Designing a minibinder against an Obtectomera carbonyl reductase

The target was carbonyl reductase (NADPH) from Obtectomera, possibly a single domain of it: MSKKVAVVTGSNKGIGLSIVKGLCKRFDGVVYLTSRDEARGKAAVADLNKQGLHPEYHQLDVSDKESISKFRDHIQEKCGGIDILINNAGFAIANNIDFSYDFEENKKIIDINFKSILTIQELIFPLLRDNGRILNISSDCGHLSNIRNKYWADRLSSKNLTLKDILEFVDWFLEGCKNKSLKKEDIADGGTIAAYRVSKVALSAITILQQKELLKRNISVNSMHPGFVRTDMTKGNGFLSVDQASETPLYIVLDAPDSLKGAYIWYDGKAVDWYDCNGEYYFKISTYIEQLVSAVKKQNI

The starting design was a 78-residue minibinder: SRYVLKVMILLIEAGEAYEAGDARGSYNAHKRAYDLARKRGDDEIADLLTMAREAVVSGQRSMLDPAYERMIEALNRQ

The two are predicted to dock like this:
Amino acid sequence: MSKKVAVVTGSNKGIGLSIVKGLCKRFDGVVYLTSRDEARGKAAVADLNKQGLHPEYHQLDVSDKESISKFRDHIQEKCGGIDILINNAGFAIANNIDFSYDFEENKKIIDINFKSILTIQELIFPLLRDNGRILNISSDCGHLSNIRNKYWADRLSSKNLTLKDILEFVDWFLEGCKNKSLKKEDIADGGTIAAYRVSKVALSAITILQQKELLKRNISVNSMHPGFVRTDMTKGNGFLSVDQASETPLYIVLDAPDSLKGAYIWYDGKAVDWYDCNGEYYFKISTYIEQLVSAVKKQNI
Amino acid sequence: SRYVLKVMILLIEAGEAYEAGDARGSYNAHKRAYDLARKRGDDEIADLLTMAREAVVSGQRSMLDPAYERMIEALNRQ
Repeated sequence: MSKKVAVVTGSNKGIGLSIVKGLCKRFDGVVYLTSRDEARGKAAVADLNKQGLHPEYHQLDVSDKESISKFRDHIQEKCGGIDILINNAGFAIANNIDFSYDFEENKKIIDINFKSILTIQELIFPLLRDNGRILNISSDCGHLSNIRNKYWADRLSSKNLTLKDILEFVDWFLEGCKNKSLKKEDIADGGTIAAYRVSKVALSAITILQQKELLKRNISVNSMHPGFVRTDMTKGNGFLSVDQASETPLYIVLDAPDSLKGAYIWYDGKAVDWYDCNGEYYFKISTYIEQLVSAVKKQNI
Repeated sequence: SRYVLKVMILLIEAGEAYEAGDARGSYNAHKRAYDLARKRGDDEIADLLTMAREAVVSGQRSMLDPAYERMIEALNRQ
């Protein structure tokens, strides 16, 4: 009952595993490593045990309500509550880089990255203790500027945003895939990985609402973009190792002031204005094209 | 050099395709530049092109800026 508890979803590998390692070293309490696959999760625990680190393990498939319920019951019985919850589990299918109407694949991405968080909010958030901290691992694909449809961009930017707005946004995307009314121009970058972008925008949007609901209990709810991290998902490509990428998540949940609430934070620790669609947080490709054109002219001398 | 010129032209093509929403065209232009860098033995440029190519596929747009900035600096030093 008196021990503090930290939970990291999807933490048998990648950034989640590195976060568990850091928590084991710095968090005065019980740290849960969780994964969908029990064998891979227990293998990860065994590897950490060799390093002198001793997280607890529990199976957790965020896409499976029964699995979430079993985890809830376990935590209630064994620990009584949660002080830190890091929602790291995520799913990106490596689709063709072309825009895709594939409803089943797109729905799976939405279900895992966004709908699962609604289930966790229903079943796990009641276990959060006052003064607790929740971190939702989003993406730069989770910034509002990824949505180029004007109606939805305006509606999602409303200061009176509601859960209904977010659910209708997701339904608009999925129905648009099913009936092929969705245009690739509705989503950034020609609709590449559109479902992933929609799922992460919805995740960052719901974080704002979760914060409002939990403010009276002094629970902080933030989302973050972890950077371009060398993982299996990126085929080992990226500017950050998993250990470097865990630094900001650990800062947010262990060190950040209580005033950090409802924020959208990038890998370098800076809070980014989620609503600013002016492109300052975007890839500045026009600037680089101008530089390259100038350089090409000079090379032709 | 002709190598530097060819890579810069391909980066312009990649950037223009990206702006037009042509992700396949952007990816392919980065790949062609990568092939030139590999043939030249320019590991720094090849690595950055790999990161740019994968950033396009994975939607990591905030990471394209550092890749392009570093590529332009490296090409200008040659």

Every structure here was predicted, and every statement about binding rests on scoring those predicted interfaces, with nothing measured.

Round 1. Swapping Val57 to Ala, in the binder's third helix, gave a variant that scored above the starting design. The valine had rested against the target's Ile97, whereas the alanine only grazed Ala94, Ile97 and Ile193. With no firm new contact to explain the gain, one possibility is that a smaller side chain let the helix settle more comfortably beside these residues. The Ala57 variant became the working design.

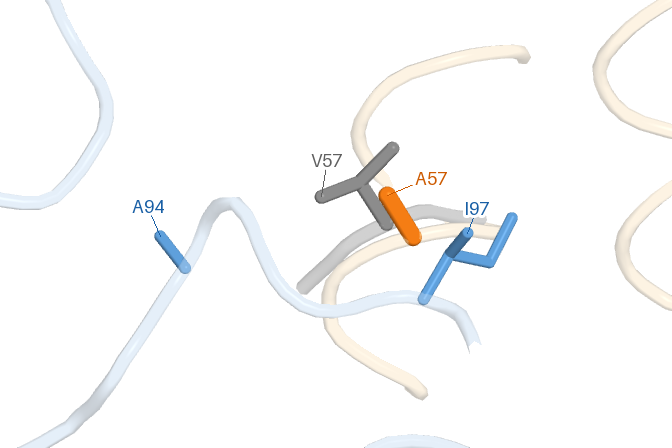
Val57 to Ala beside the target's Ala94 and Ile97, with the old side chain in gray, the new one in orange and target residues in blue. Dashes in these pictures mark polar contacts in a single prediction; some don't hold up in repeat predictions, and the text doesn't count them.

Round 2. Three swaps came together, Arg24 to Trp, Gln60 to Lys and Asp65 to Trp, and the result was far less likely to bind, by the model. Arg24, in the second helix, had lain against the target's Ile97 and formed a salt bridge with Asp98. Gln60, in a loop, had touched the target's Phe228, and Asp65, in the fourth helix, had met Phe283 and Tyr288. The variant could not be placed reliably, so its new contacts were unknown. Losing a salt bridge or accommodating two bulky rings might have been costly, but no single swap could be blamed, and all were dropped.

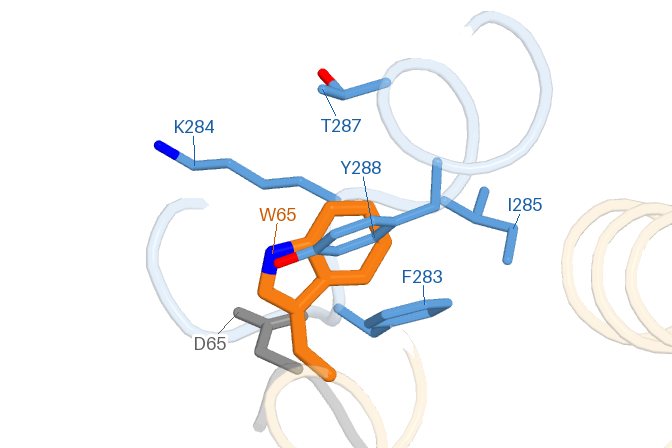
Asp65 to Trp, with the variant laid onto the earlier design's pose, near the target's Phe283, Lys284, Ile285, Thr287 and Tyr288.

Round 3. With Met63 changed to Phe in the fourth helix, the binder scored above the working design. The methionine had sat among the target's Phe228, Phe239 and Tyr267. The phenylalanine retained those partners and also reached Gly227. A flat, rigid ring plausibly suited these aromatic surroundings better than a flexible chain, and glycine, having no side chain, lets a ring come close to the backbone. Phe63 was carried forward.

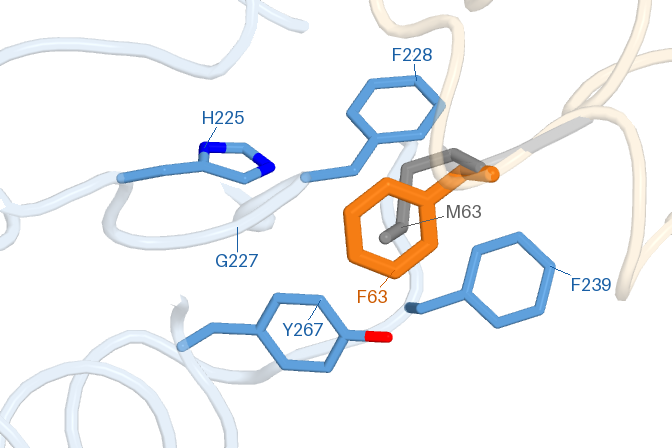
Met63 to Phe among the target's His225, Gly227, Phe228, Phe239 and Tyr267.

Round 4. Gln60 to Glu, Pro66 to Glu and Glu73 to Pro, made together, left the binder far more likely to bind, by the model. Loop residue 60 moved off the target's Phe228, hydrogen-bonded to Ser139 and nestled against Asp140 and Cys141, despite sharing the aspartate's negative charge. In the fourth helix, Pro66 had only brushed the target's Phe239, while Glu66 lay against both Phe239 and Tyr267. Position 73 had no lasting contact before or after.

The interface also shifted elsewhere. The binder's Leu48 reached Phe239, and its Met51 reached Phe228 and Asn237. Meanwhile its Arg24 and Tyr27 left Ile97, and its Phe63 left Phe239. This suggested a reseating of the binder, although the round could not apportion credit among the swaps. All three entered the working design.

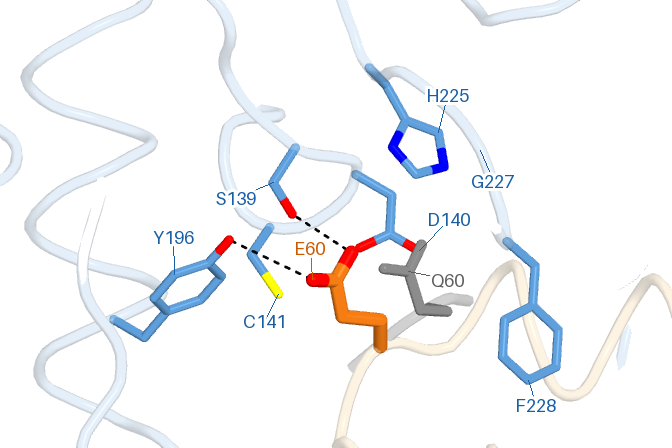
Gln60 to Glu, with the target's Ser139, Asp140, Cys141, Tyr196, His225, Gly227 and Phe228.

Round 5. A variant combining Ser1 to Gln, Leu11 to Tyr and Val56 to Leu scored far below the working design. Leu11, in the first helix, had pressed against the target's Leu292, while Ser1 and Val56 had only skimmed Gln299 and Ile97, respectively. No dependable arrangement of the complex emerged. A larger, more polar tyrosine may have spoiled the fit between the leucines, but the other swaps could also have been responsible. None was kept.

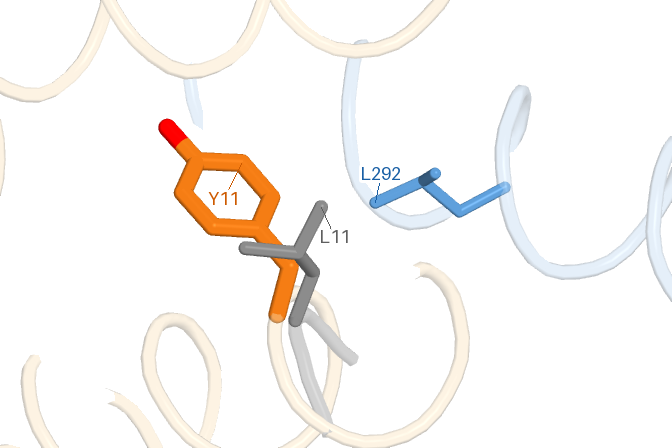
Leu11 to Tyr next to the target's Leu292, with the variant laid onto the earlier design's pose.

Round 6. Changing Glu19 to Lys, in the first helix, left the binder about as likely to bind as before, by the model. Both side chains lay along the target's Ile285, Ser286 and Ile289 and hydrogen-bonded to Ser286, though lysine lost the bond to that residue's backbone. Elsewhere, the binder's Glu60 gained a hydrogen bond to the backbone of Asp140, and its Met51 let go of Asn237. The site seemed to accept either charge on a long side chain with a polar tip. The working design kept Glu19.

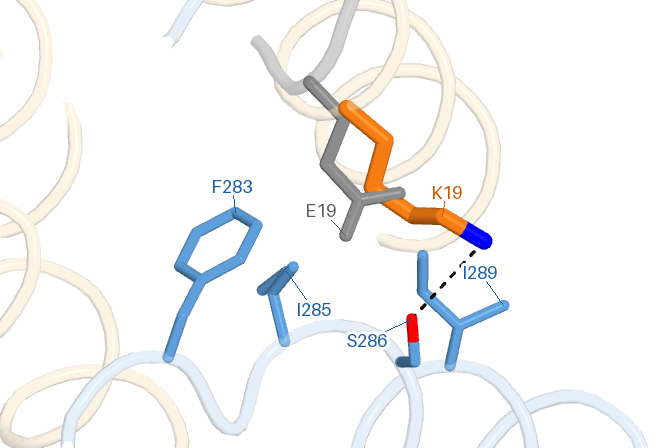
Glu19 to Lys alongside the target's Phe283, Ile285, Ser286 and Ile289.

Round 7. Glu66 to Lys put the score far below that of the working design. The lysine still touched the target's Phe239 but no longer met Tyr267. The binder's Glu60 lost its hydrogen bond to Ser139, its Gly59 lost a backbone hydrogen bond to Arg197, and its Met51 came away from Phe228. Older contacts returned, with Tyr27 on the target's Ile97, Glu60 on Phe228 and Phe63 on Phe239. The binder appeared to have slid partway back to its seating before round 4, which suggested that Glu66 helped hold the newer one. Glu66 stayed.

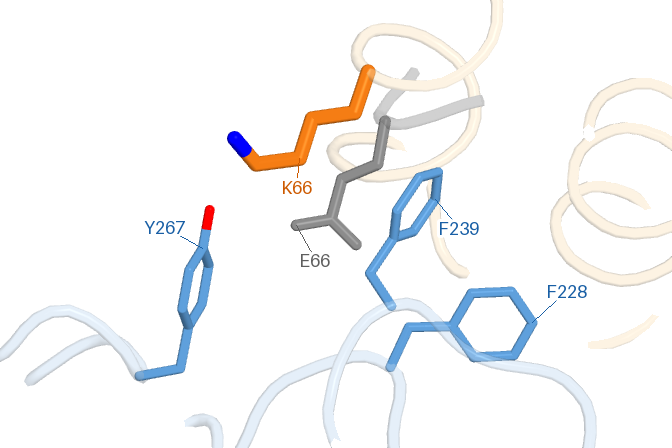
Glu66 to Lys near the target's Phe228, Phe239 and Tyr267.

Round 8. Swapping Glu66 to Val made binding far less likely, by the model. The valine touched the target's Phe239 but not Tyr267, and the binder lost the contacts of Leu48 with Phe239 and of Met51 with Phe228 and Asn237. Valine is neutral, so a positive charge could not explain both losses at this position. Nor could short reach, since lysine is long. What proline, lysine and valine shared was the absence of a carboxylate and of contact with Tyr267, so glutamate's shape and polarity probably mattered together. The swap was discarded.

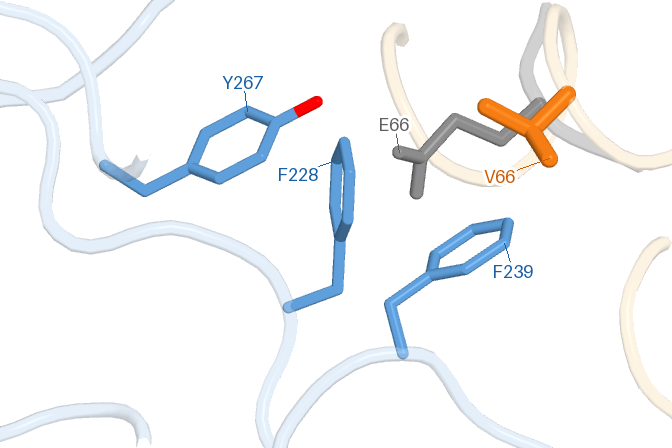
Glu66 to Val, shown with the target's Phe228, Phe239 and Tyr267.

Round 9. Gly21 to Ala, in the loop after the first helix, scored roughly level with the working design. The glycine had been at the fringe of the target's Asp189 and Gly190, and the added methyl group made firmer contact with Asp189. A small nonpolar group against a charged residue apparently offered little, so Gly21 remained.

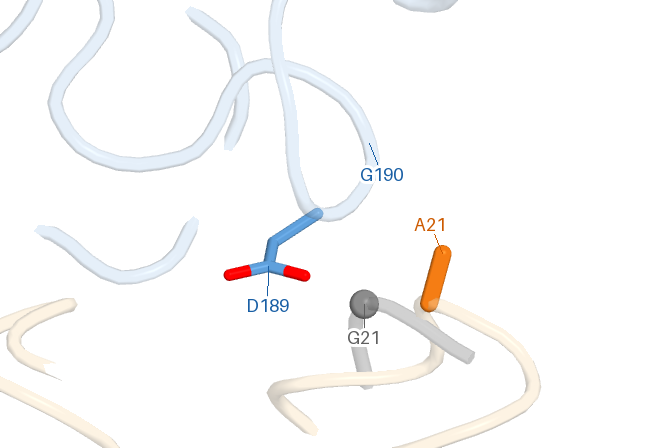
Gly21 to Ala by the target's Asp189 and Gly190.

Round 10. Replacing Met8 with Leu, in the first helix, produced a binder that scored far below the working design. Methionine had spanned Leu292, Ala295 and Val296 on a helix of the target, and leucine kept only the last two. The binder's Ile9 also left Val296, while its Ser1 gained a backbone hydrogen bond to Gln299 and its Val4 met the same residue. Although both side chains are hydrophobic, the longer, unbranched methionine probably followed this surface in a way leucine could not. Met8 was retained.

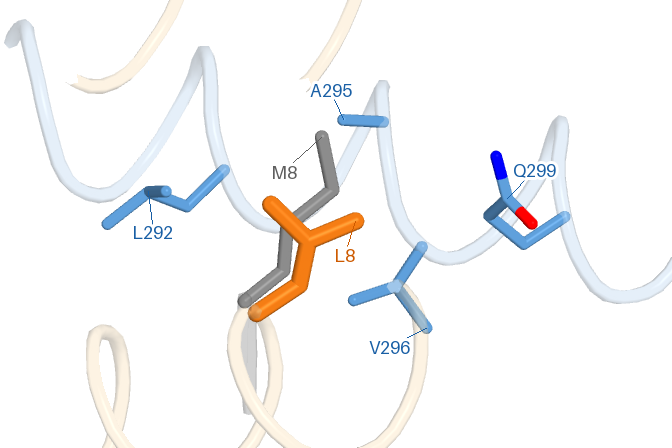
Met8 to Leu facing the target's Leu292, Ala295, Val296 and Gln299.

Round 11. After Val56 to Ile, in the third helix, the binder was less likely to bind, by the model. Valine had made glancing contact with the target's Ile97, and isoleucine had no consistent partner. The binder's Glu54 gained contact with Thr234 and its Glu60 hydrogen-bonded to the backbone of Asp140, while its Met51 lost Asn237. These small shifts did not clearly explain the decline. Val56 stayed in place.

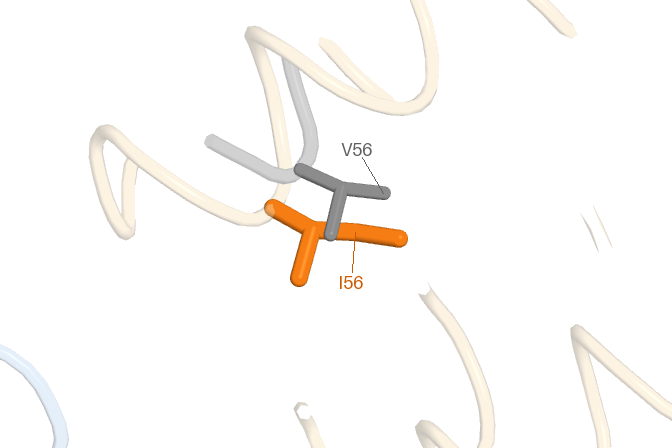
Val56 to Ile, with no target residue close enough to be drawn.

Round 12. Ala55 to Met, Ser62 to Arg and Arg70 to Phe together scored far below the working design. Ala55, in the third helix, had just reached the target's Phe228, and Arg70, in the fourth, had leaned on Phe239. Ser62, near the start of the fourth helix, had been tucked against Asp140 and Trp266, hydrogen-bonding to Asp140 and His225. The model found no convincing placement for the variant. Crowding by arginine in the serine's site was a plausible cause, though it could not be separated from the other swaps. All three were set aside.

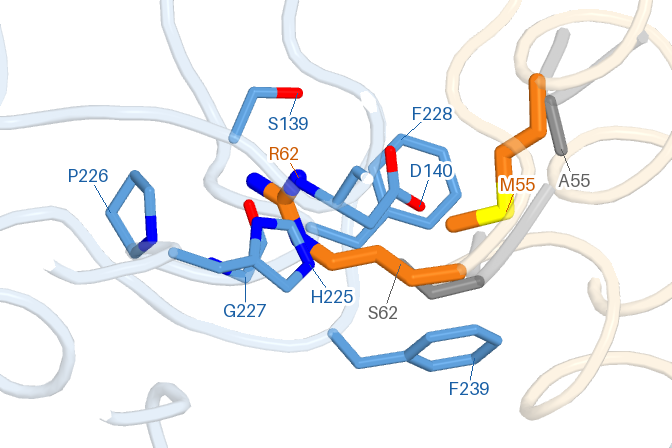
Ser62 to Arg and Ala55 to Met, with the variant laid onto the earlier design's pose, near the target's Ser139, Asp140, His225, Pro226, Gly227, Phe228 and Phe239.

Round 13. Ser62 to His, on its own, left the binder far less likely to bind, by the model. The histidine preserved the backbone hydrogen bond to the target's Asp140 and still touched Asp140 and Trp266, but the side-chain hydrogen bonds to Asp140 and His225 disappeared. A small hydroxyl can donate and accept hydrogen bonds in a tight space, and the larger ring probably could not match that geometry. The working design kept its serine.

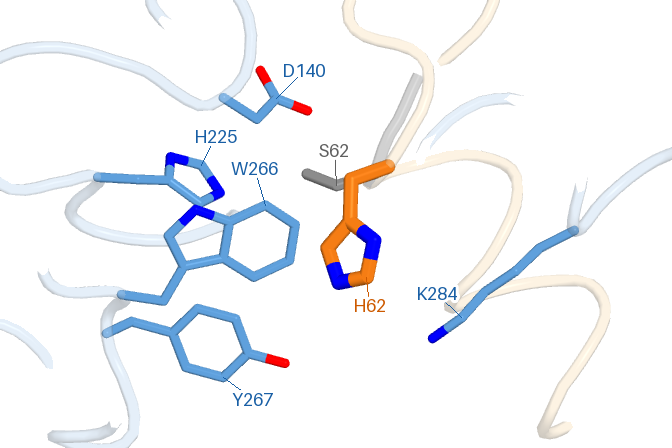
Ser62 to His amid the target's Asp140, His225, Trp266, Tyr267 and Lys284.

Round 14. Changing Glu60 to Gln, the starting residue, gave a score below the working design's. Glutamine maintained the hydrogen bond to the target's Ser139 and removed the like charge near Asp140, but it lost the close fit against Asp140 and Cys141. That fit seemed to be worth more than the repulsion cost. The result also supported a share of the credit for Glu60 in round 4, and the glutamate stayed.

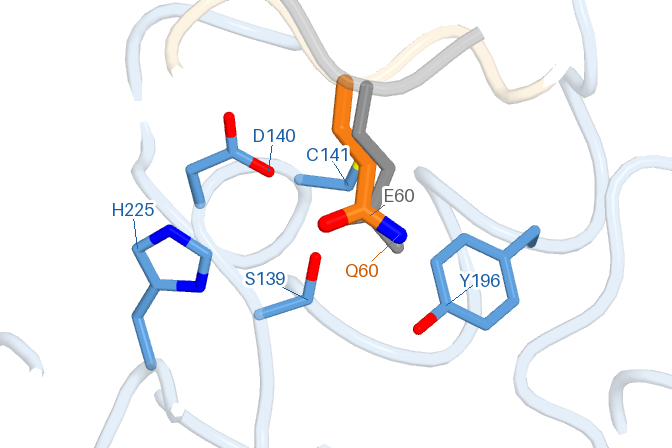
Glu60 to Gln, with the target's Ser139, Asp140, Cys141, Tyr196 and His225.

The best design overall was the one from round 4, carrying Val57 to Ala, Gln60 to Glu, Met63 to Phe, Pro66 to Glu and Glu73 to Pro. It scored far above the starting design, and its interface was predicted with confidence.

Its sequence was: SRYVLKVMILLIEAGEAYEAGDARGSYNAHKRAYDLARKRGDDEIADLLTMAREAVASGERSFLDEAYERMIPALNRQ

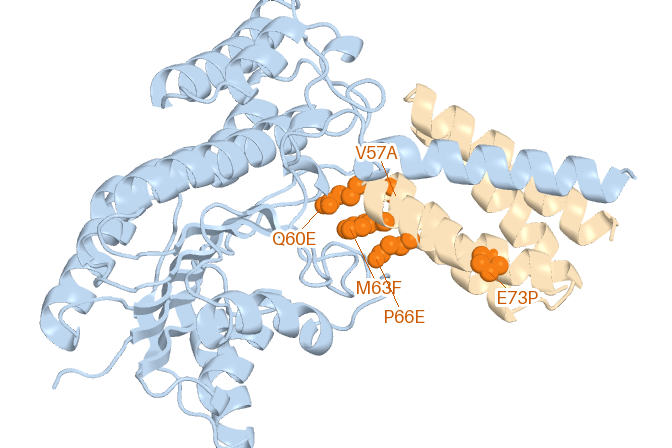
The whole final complex, with the target in pale blue, the binder in pale orange and the side chains that differ from the start as orange spheres.

For this target, the predictions favored a precise polar fit around the start of the binder's fourth helix. Glu60 met the target's Ser139, Asp140 and Cys141, and a small hydroxyl at position 62 bridged Asp140 and His225. Between them, Arg61 formed a salt bridge with the target's Asp189, though it was never varied. The neighbouring aromatic patch suited a ring at binder position 63, against Gly227 and Phe228, and glutamate at 66, against Phe239 and Tyr267.

The other main surface, the target's helix from Ile285 to Val296, was covered largely by hydrophobic and aromatic side chains. Methionine was preferred at binder position 8, accompanied by Leu5, Ile9, Leu11, Ile12, Tyr68 and Ile72, none of which was tested alone. At the edges, alanine was favored over valine at 57, while position 19 tolerated either charge and 21 accepted glycine or alanine.

The predictions argued against histidine at 62, lysine or valine at 66, leucine at 8 and, less strongly, glutamine at 60 or isoleucine at 56. Even conservative swaps could lower the modelled chance of binding, so shape and hydrogen-bond geometry deserved as much attention as charge or hydrophobicity.